# A nanobody against nitrite reductase, one replacement at a time

The surface this nanobody covers on a Pseudomonadota nitrite reductase includes a strand near the start of the chain, a patch between that strand and a short helix, a proline-bearing loop and the C-terminal tail. Every structure here is predicted, and every binding outcome is computed from those structures rather than measured.

Target sequence: MEWLALGSIEEIPALGGRYVDTPQGQIAILRNENDEIFAVSNRCPHRGGPLSEGFVSGKIVFCPLHNWQIDLEKGEAMAPDHGCVKTFPVKIEDQQVWLGLVGVTP

Starting nanobody: EVQLLESGGGEVQPGGSLRLSCAASGFTFSLWPMHWYRQAPGKQREWVSTINADGSTNYAESVKGRFTISRDNAKNTLYLQMSSLRAEDTAVYYCARIVGFSPSHGVWGQGTLVTVKP

Folding the sequences together gives this model.
């Protein structure tokens, strides 16, 4: 697993997010009201809306297209909706946000 | 550790050519887009060219038709072939792997100086 330094947590809007481009696709980096950080693929399971533009509260992001609620810990749309998003390891050290990319060994 | 090392800079007459190299280590080079930037004295660092993992390329308008970016994934090496050089091309040239919220959070080499003498 490779850890990528993304920048300061302050560069992420509170109750929102940003995205980064990686070899594993575009990843949303989301920040809630308690400065908890979550990383998920930047595509809502429904029609692919960019989750980085969604509203973040607690451990949920609201998809900007149709307000689907996505559980950021499980990587799943909440009932009655369906679908999964890939989650990624993320950590904060001294205000620095680190993203973990899981290598795939053939 | 991720490292980038530029080489191939030097002094050249107007209209001349140089080929820059950037040796990469510490990461899976073939998966990442790679970039060239340059910084002229007294100016901000500016983007020059990008080559994507799939081999597609993009160039700043000021260098189109004169510069060619390429990569050799087997050698973990990025190249910039420069031709028809002009005085305004005088700068320190940097290679970079950009990831994160801004280019400043990427990995940069130490740079190689290109001087086009009047």
């Amino acid at each position: 697993m490779e850890w990528l330094a993304l920048g300061s947590i302050e560069e992420i809007p509170a109750l929102g997010g940003r995205y980064v481009d990686t070899p594993q696709g575009q990843i949303a980096i989301l920040r809630n009201e308690n400065d908890e950080i979550f990383a998920v693929s930047n595509r809502c399971p429904h029609r692919g809306g960019p989750l980085s533009e969604g509203f973040v509260s607690g451990k949920i992001v609201f998809c900007p297209l149709h307000n689907w609620q996505i559980d950021l810990e499980k990587g799943e749309a909440m009932a009655p909706d369906h679908g999964c998003v890939k989650t990624f390891p993320v950590k904060i050290e001294d205000q620095q946000v680190w993203l973990g990319l899981v290598g795939v060994t053939p | 550790e991720v490292q980038l090392l530029e080489s191939g800079g030097g002094e050249v007459q107007p209209g001349g050519s140089l080929r820059l190299s950037c040796a990469a280590s510490g990461f899976t080079f073939s998966l990442w887009p790679m970039h060239w930037y340059r910084q002229a004295p007294g100016k901000q660092r500016e983007w020059v060219s990008t080559i994507n993992a799939d081999g597609s390329t993009n160039y700043a308008e000021s260098v189109k038709g004169r510069f060619t970016i390429s990569r050799d994934n087997a050698k973990n090496t990025l190249y910039l072939q420069m031709s028809s050089l002009r005085a305004e091309d005088t700068a320190v040239y940097y290679c970079a792997r950009i990831v994160g919220f801004s280019p400043s959070h990427g990995v940069w080499g130490q740079g190689t100086l290109v001087t086009v003498k009047p």

Numbering is sequential along each chain, with no antibody scheme. Target residues are labelled as such, and all others are the binder's.

At the start, CDR1 rests L31 and W32 against target P23, with W32 also reaching target L4. In CDR3, R97 forms a salt bridge with target E2, while F101 pairs its backbone with target L6 and lies among target residues including I12, R18, V20 and I29.

## CDR3 along the strand, CDR1 beside the tail

With N52→L and H105→Y, predicted binding deteriorates. N52, in CDR2, has no consistent contact, whereas H105, in CDR3, lies on target L6 and G7 and hydrogen-bonds to target E11. The variant cannot be placed reliably, so disturbing that bond is only a possible cause.

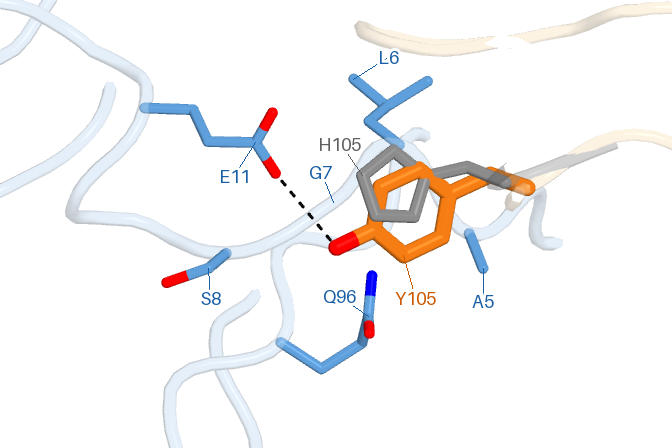
H105→Y beside target L6, G7 and E11, with the old side chain gray, the new one orange and target residues blue. Each close-up shows one of several predicted models, with close polar atoms joined by dashes; a bond that most other predictions lack is treated as absent in the text.

Relative to the working design, still the starting sequence, G100→A is predicted to bind worse. This CDR3 glycine only grazes target A5, L6 and V20, yet adding a methyl group leaves no dependable binding mode. The loop may need glycine's small size or unusual backbone angles.

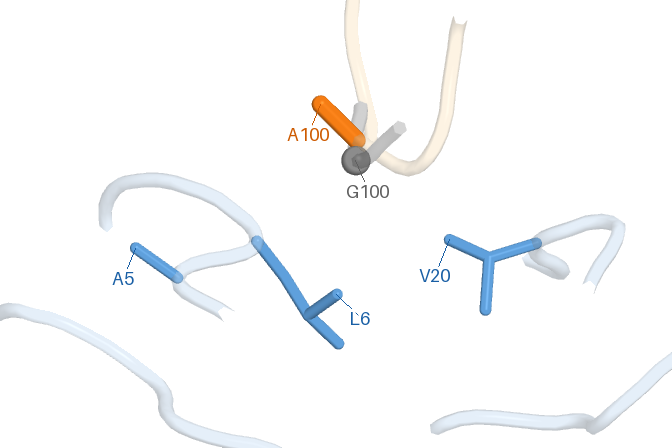
G100→A with target A5, L6 and V20.

When T28→N and P33→K are modelled together in CDR1, the complex is stabilized. Neither original residue holds a contact. N28 now leans on target T105, while K33 finds no lasting partner. The new tail contact may help, as may freeing the backbone from proline. Both replacements enter the working design.

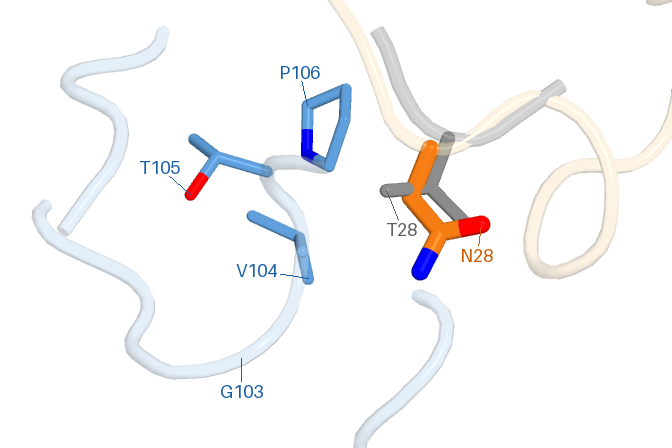
T28→N beside target G103, V104, T105 and P106.

Judged against the working design, the variant with F101→Y and H105→A has a firmer predicted hold. Y101 keeps the backbone pairing, gives up target I29 and V97, and hydrogen-bonds to the backbone of target G7 and S8, a natural job for a hydroxyl. A105 sits on target A5 and L6 without histidine's bond to target E11. Meanwhile S102 takes up a bond to that glutamate and pairs its backbone with target L6, perhaps because alanine leaves it room. Both replacements are carried forward, and their effects cannot be separated.

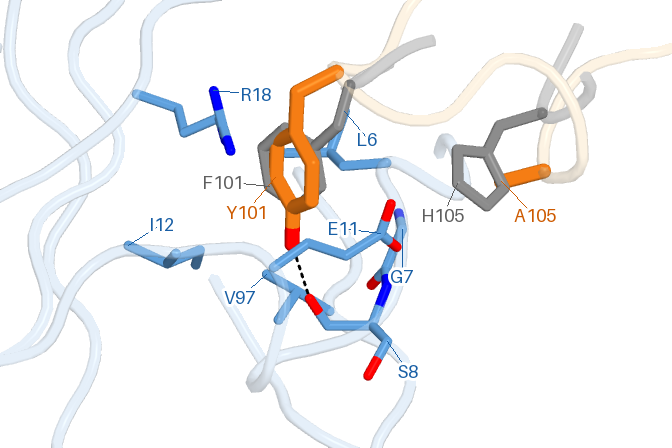
F101→Y and H105→A with target L6, G7, S8 and E11.

L31→S with A105→S yields a binder expected to grip much less firmly. In CDR1, L31 spans target P23 and V104, but serine reaches only the proline. S105 retains alanine's contacts, though S102 loses its bond to target E11. Both loops give something up, so either replacement could be responsible.

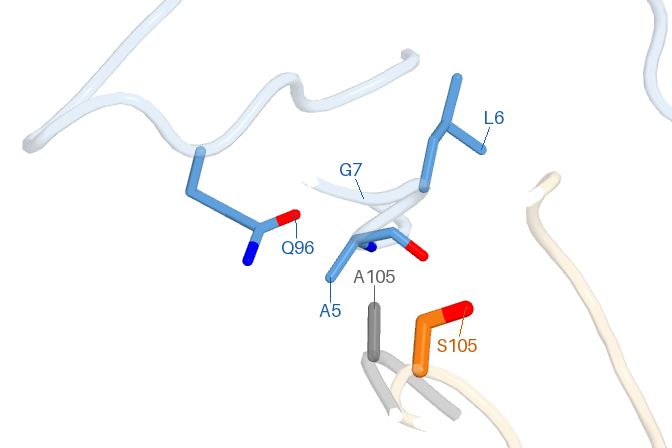
A105→S with target A5, L6, G7 and Q96.

## The CDR3 tip and the CDR1 flank

After N28→D and G100→K, computed binding deteriorates sharply. N28 touches target P106 in the working design, and G100 skims the strand. The variant has no trustworthy placement. A long, charged lysine plausibly fits poorly where glycine sits, though the aspartate may also contribute.

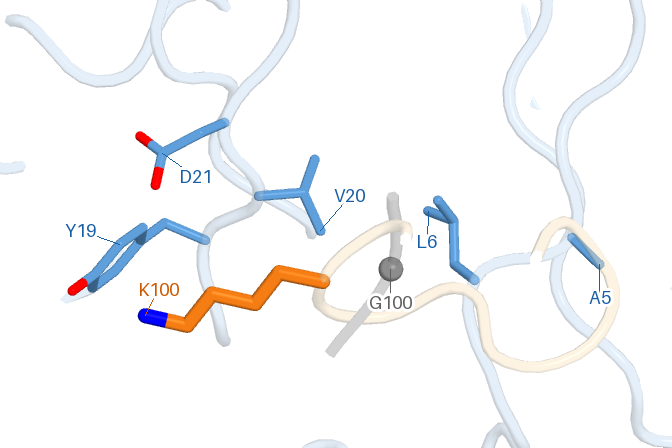
G100→K laid onto the earlier design's pose, with target A5, L6, Y19, V20 and D21.

Compared with the working design, G100→V plus S102→K is expected to bind far worse. S102 ties CDR3 to target L6 and E11. Lysine might seem a good partner for that glutamate, but no convincing complex emerges. Added bulk on both sides of Y101 may keep the loop off the strand.

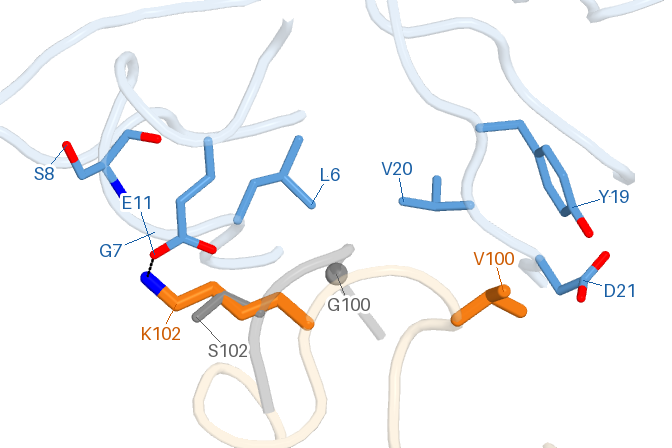
S102→K and G100→V with target L6, E11 and V20.

With G26→K and Y101→S, the modelled complex is greatly destabilized. G26, in CDR1, has no regular target partner, while Y101 covers target L6, I12, R18, V20 and their neighbours. The new arrangement is uncertain, but serine cannot fill an aromatic ring's space, making it the likelier cause.

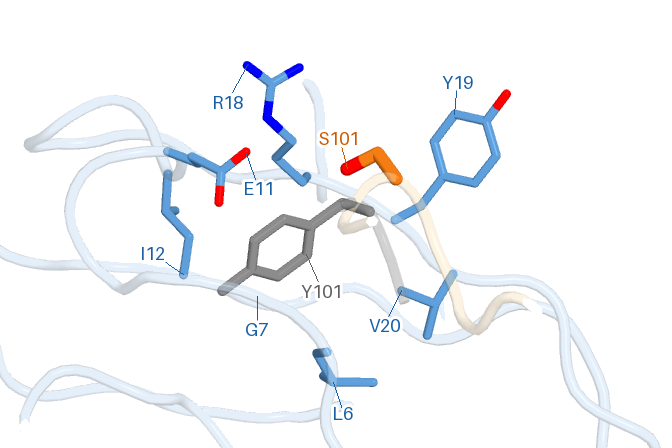
Y101→S laid onto the earlier design's pose, with target L6, I12, R18 and V20.

The S102→Y variant's predicted hold is much looser than the working design's. Serine's bonds to target L6 and E11 vanish, and the binder shifts so that Y102 occupies the patch Y101 normally fills. Y101 pairs with target Y19 instead of target L6, and V99 leaves target L4. The adjacent tyrosines appear to compete for one site, so good packing by the new ring costs the loop its alignment.

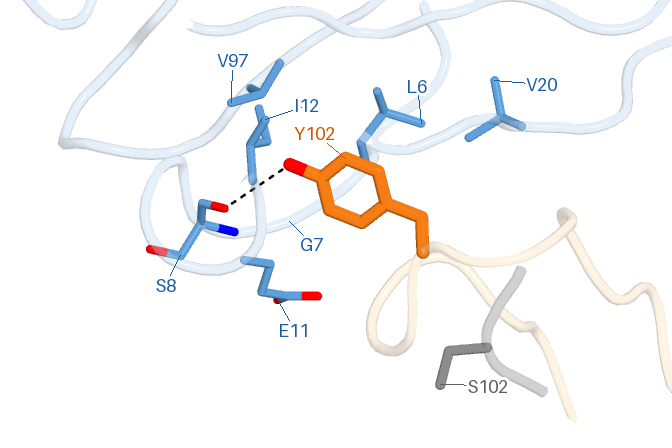
S102→Y, with the old binder laid onto the new pose, among target L6, S8, E11, I12 and V20.

Combining L31→W and G100→V gives a binder predicted to grip far less firmly. L31 normally bridges target P23 and V104, but this variant is too uncertainly positioned to show what tryptophan does. Losing G100 is unfavorable even with alanine, so this says little about position 31.

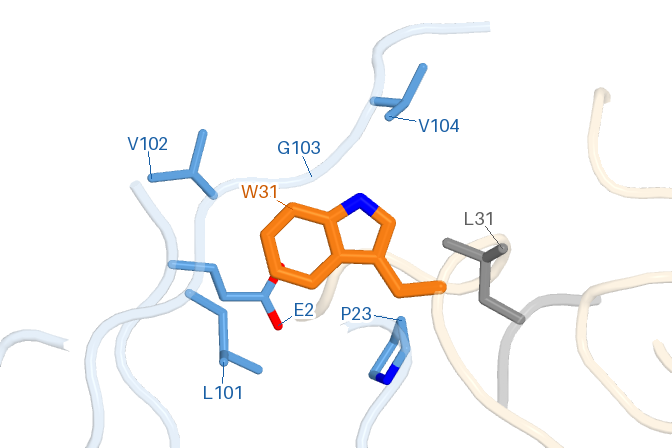
L31→W with target E2, P23 and V104.

## The proline loop, the tail and the strand edge

After W32→F, predicted binding improves. In CDR1, tryptophan touches target L4, P23 and V104. Phenylalanine keeps the latter two, and N28 gains a backbone-to-backbone hydrogen bond with target V104. The smaller ring may let CDR1 and the tail settle together, outweighing the lost contact. F32 joins the working design.

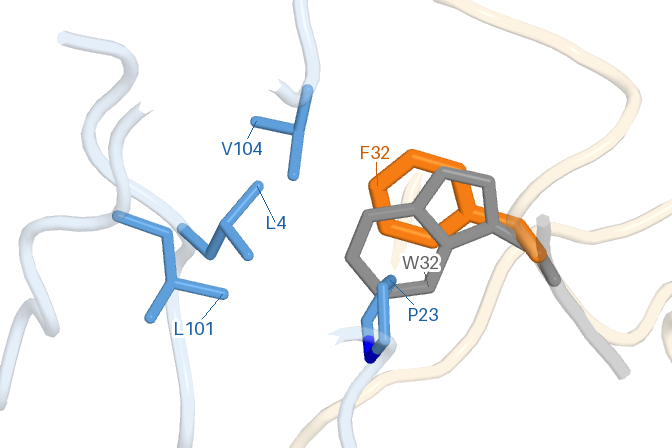
W32→F with target L4, P23, L101 and V104.

Relative to this updated design, F27→G with N28→S is predicted to bind worse. F27 brushes target V104 and P106, which glycine does not. S28 hydrogen-bonds to the backbone of target V104 and T105, but lacks asparagine's packing and backbone pairing. Removing the ring might also loosen CDR1 itself.

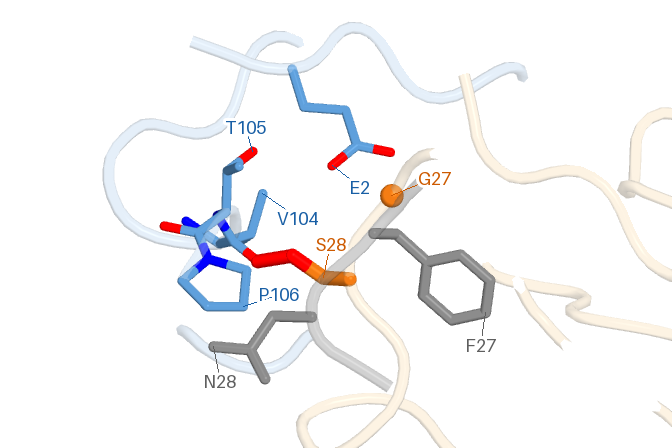
N28→S and F27→G with target E2, V104, T105 and P106.

When the reversions N28→T and Y101→F are modelled, the complex is destabilized. T28 preserves the backbone pairing with target V104 and adds hydrogen bonds to the tail. F101 gains target I29 but loses the bonds to target G7 and S8, and A105 comes off target L6. This is consistent with a useful tyrosine hydroxyl, without isolating it.

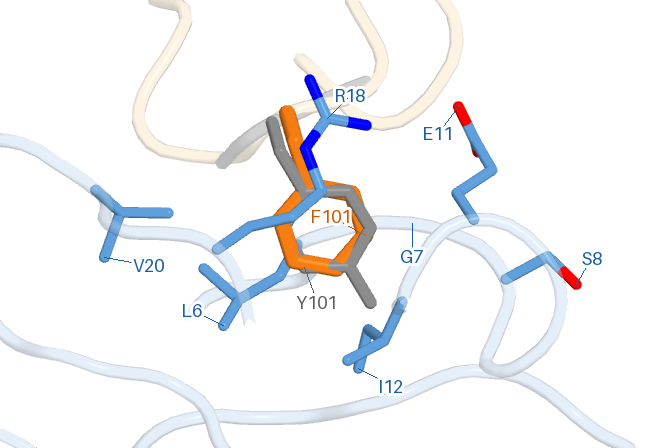
Y101→F with target L6, G7, S8 and I12.

With N28→D and A105→H, the computed hold is much looser. D28 gives up the pairing with target V104 and merely grazes target T105, and L31 also loses target V104. H105 adds contacts with target G7 and Q96, including a hydrogen bond to the glutamine, and R97 bonds to the backbone of target P106. Those gains apparently cannot offset CDR1's losses at the tail.

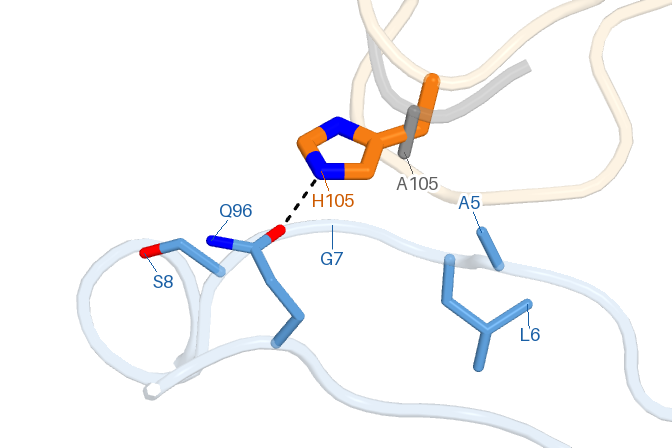
A105→H with target A5, L6, G7 and Q96.

K33→D and Y101→I yield a binder expected to grip far less firmly. K33 lies just within reach of target D21, so aspartate could introduce repulsion. Isoleucine is hydrophobic but lacks the flat ring and hydroxyl that Y101 offers the target. Without a credible model of the complex, both explanations remain open.

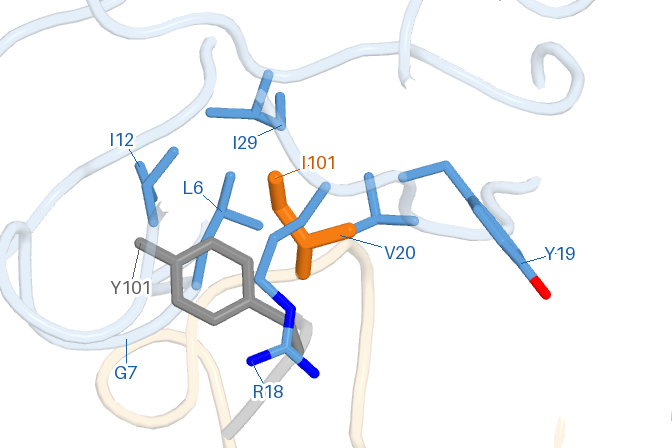
Y101→I laid onto the earlier design's pose, with target L6, I12, V20 and I29.

After F32→W and A105→S, modelled binding deteriorates. Tryptophan regains target L4 while N28 loses its backbone pairing with target V104, mirroring the earlier replacement at 32. S105 trades packing against target L6 for a hydrogen bond to target Q96, and Y101 loses target V20, so both loops may contribute.

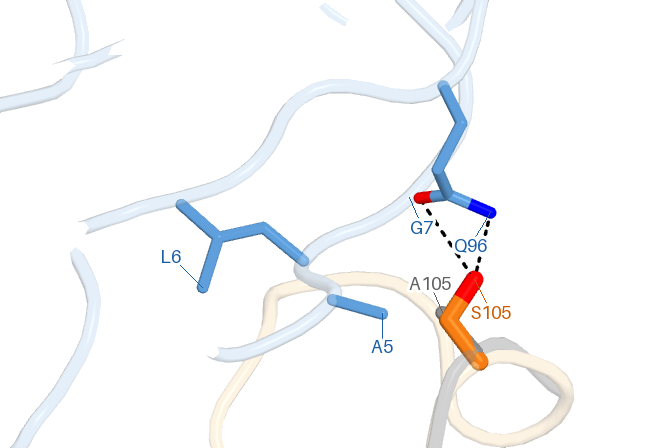
A105→S beside target A5, L6, G7 and Q96.

## CDR3 between the strand and the helix

Against the working design, L31→V with S102→G is expected to bind far worse. The shorter valine keeps target P23 but misses target V104, as serine does. G102 preserves the backbone pairing but has no hydroxyl for target E11. A105 also leaves the strand and Y101 loses target V20, suggesting that CDR3 is less well seated.

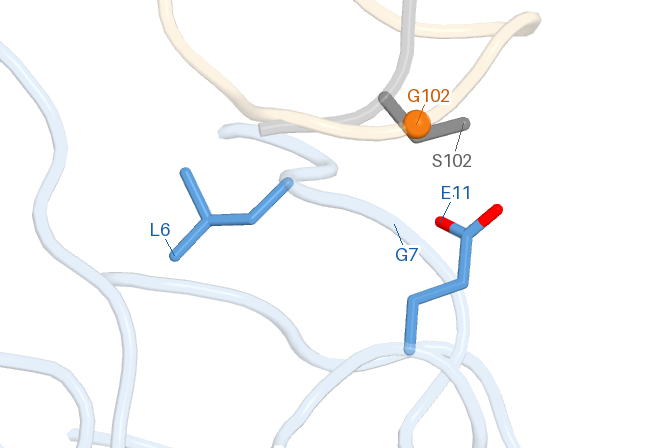
S102→G with target L6, G7 and E11.

With V99→L and S102→M modelled, the complex is strongly destabilized. V99, in CDR3, normally rests on target L4, and S102 bonds to target E11. Both replacements add bulk, and methionine cannot donate serine's hydrogen bond. These are plausible costs, but the variant's contacts cannot be read reliably.

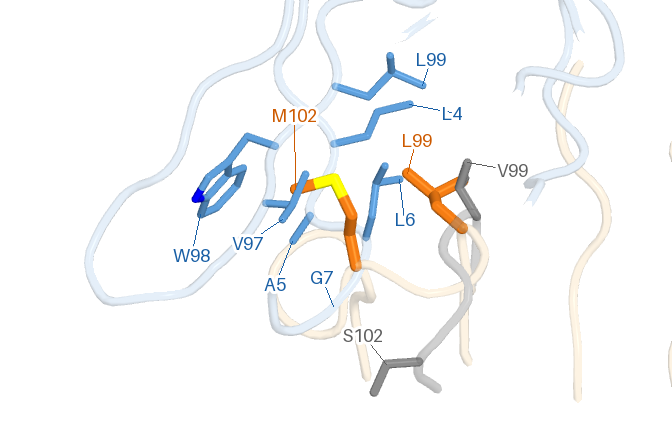
S102→M and V99→L laid onto the earlier design's pose, with target L4, A5, L6 and G7.

The variant carrying Y101→F and A105→N has a much looser predicted hold. F101 again lacks the bonds to target G7 and S8. N105 hydrogen-bonds to target E11 and the backbone of target L6, while S102 loses its bonds to those same partners. Asparagine seems to compete with S102, as the starting histidine may.

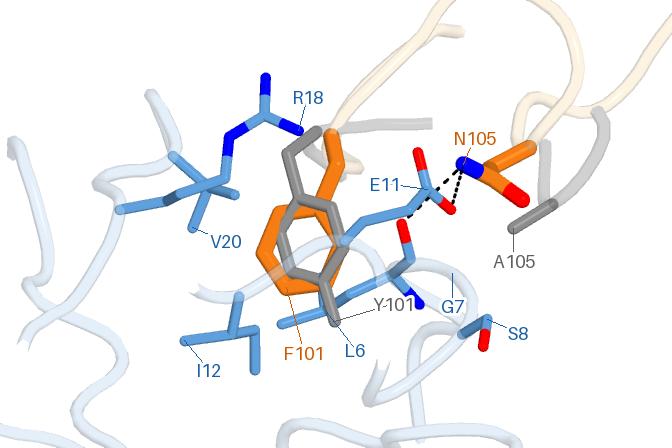
Y101→F and A105→N with target L6, G7, S8 and E11.

## The whole interface

The best design overall carries T28→N, W32→F, P33→K, F101→Y and H105→A. It is predicted to bind far better than the start, and its interface is modelled with confidence.

Final nanobody: EVQLLESGGGEVQPGGSLRLSCAASGFNFSLFKMHWYRQAPGKQREWVSTINADGSTNYAESVKGRFTISRDNAKNTLYLQMSSLRAEDTAVYYCARIVGYSPSAGVWGQGTLVTVKP

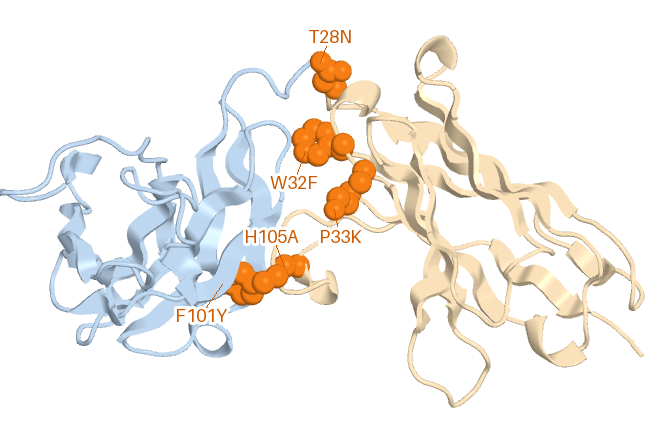
The whole final complex, with the target pale blue, the binder pale orange and side chains that differ from the start as orange spheres.

The predictions favor a CDR3 that pairs its backbone with target L6 through positions 101 and 102. Position 101 suits an aromatic ring, preferably tyrosine, which can also bond to the backbone of target G7 and S8. Around it, small residues fare best: glycine at 100, serine at 102 to reach target E11, and alanine at 105. V99 adds a hydrophobic contact with target L4, and R97 a salt bridge with target E2, although R97 is never varied.

In CDR1, the models prefer leucine at 31 and phenylalanine at 32, both spanning target P23 and V104, with asparagine at 28 along the tail. The contacts do not explain what K33 contributes.

The predictions argue against any side chain at 100, bulk at 102, a nonaromatic residue at 101, a shorter one at 31, aspartate at 28 and polar residues at 105. Only G100→A, S102→Y and W32→F are tested alone, so the other preferences are inferred from pairs. Be wary of a new contact that comes at the expense of backbone pairing with the target's strand or tail.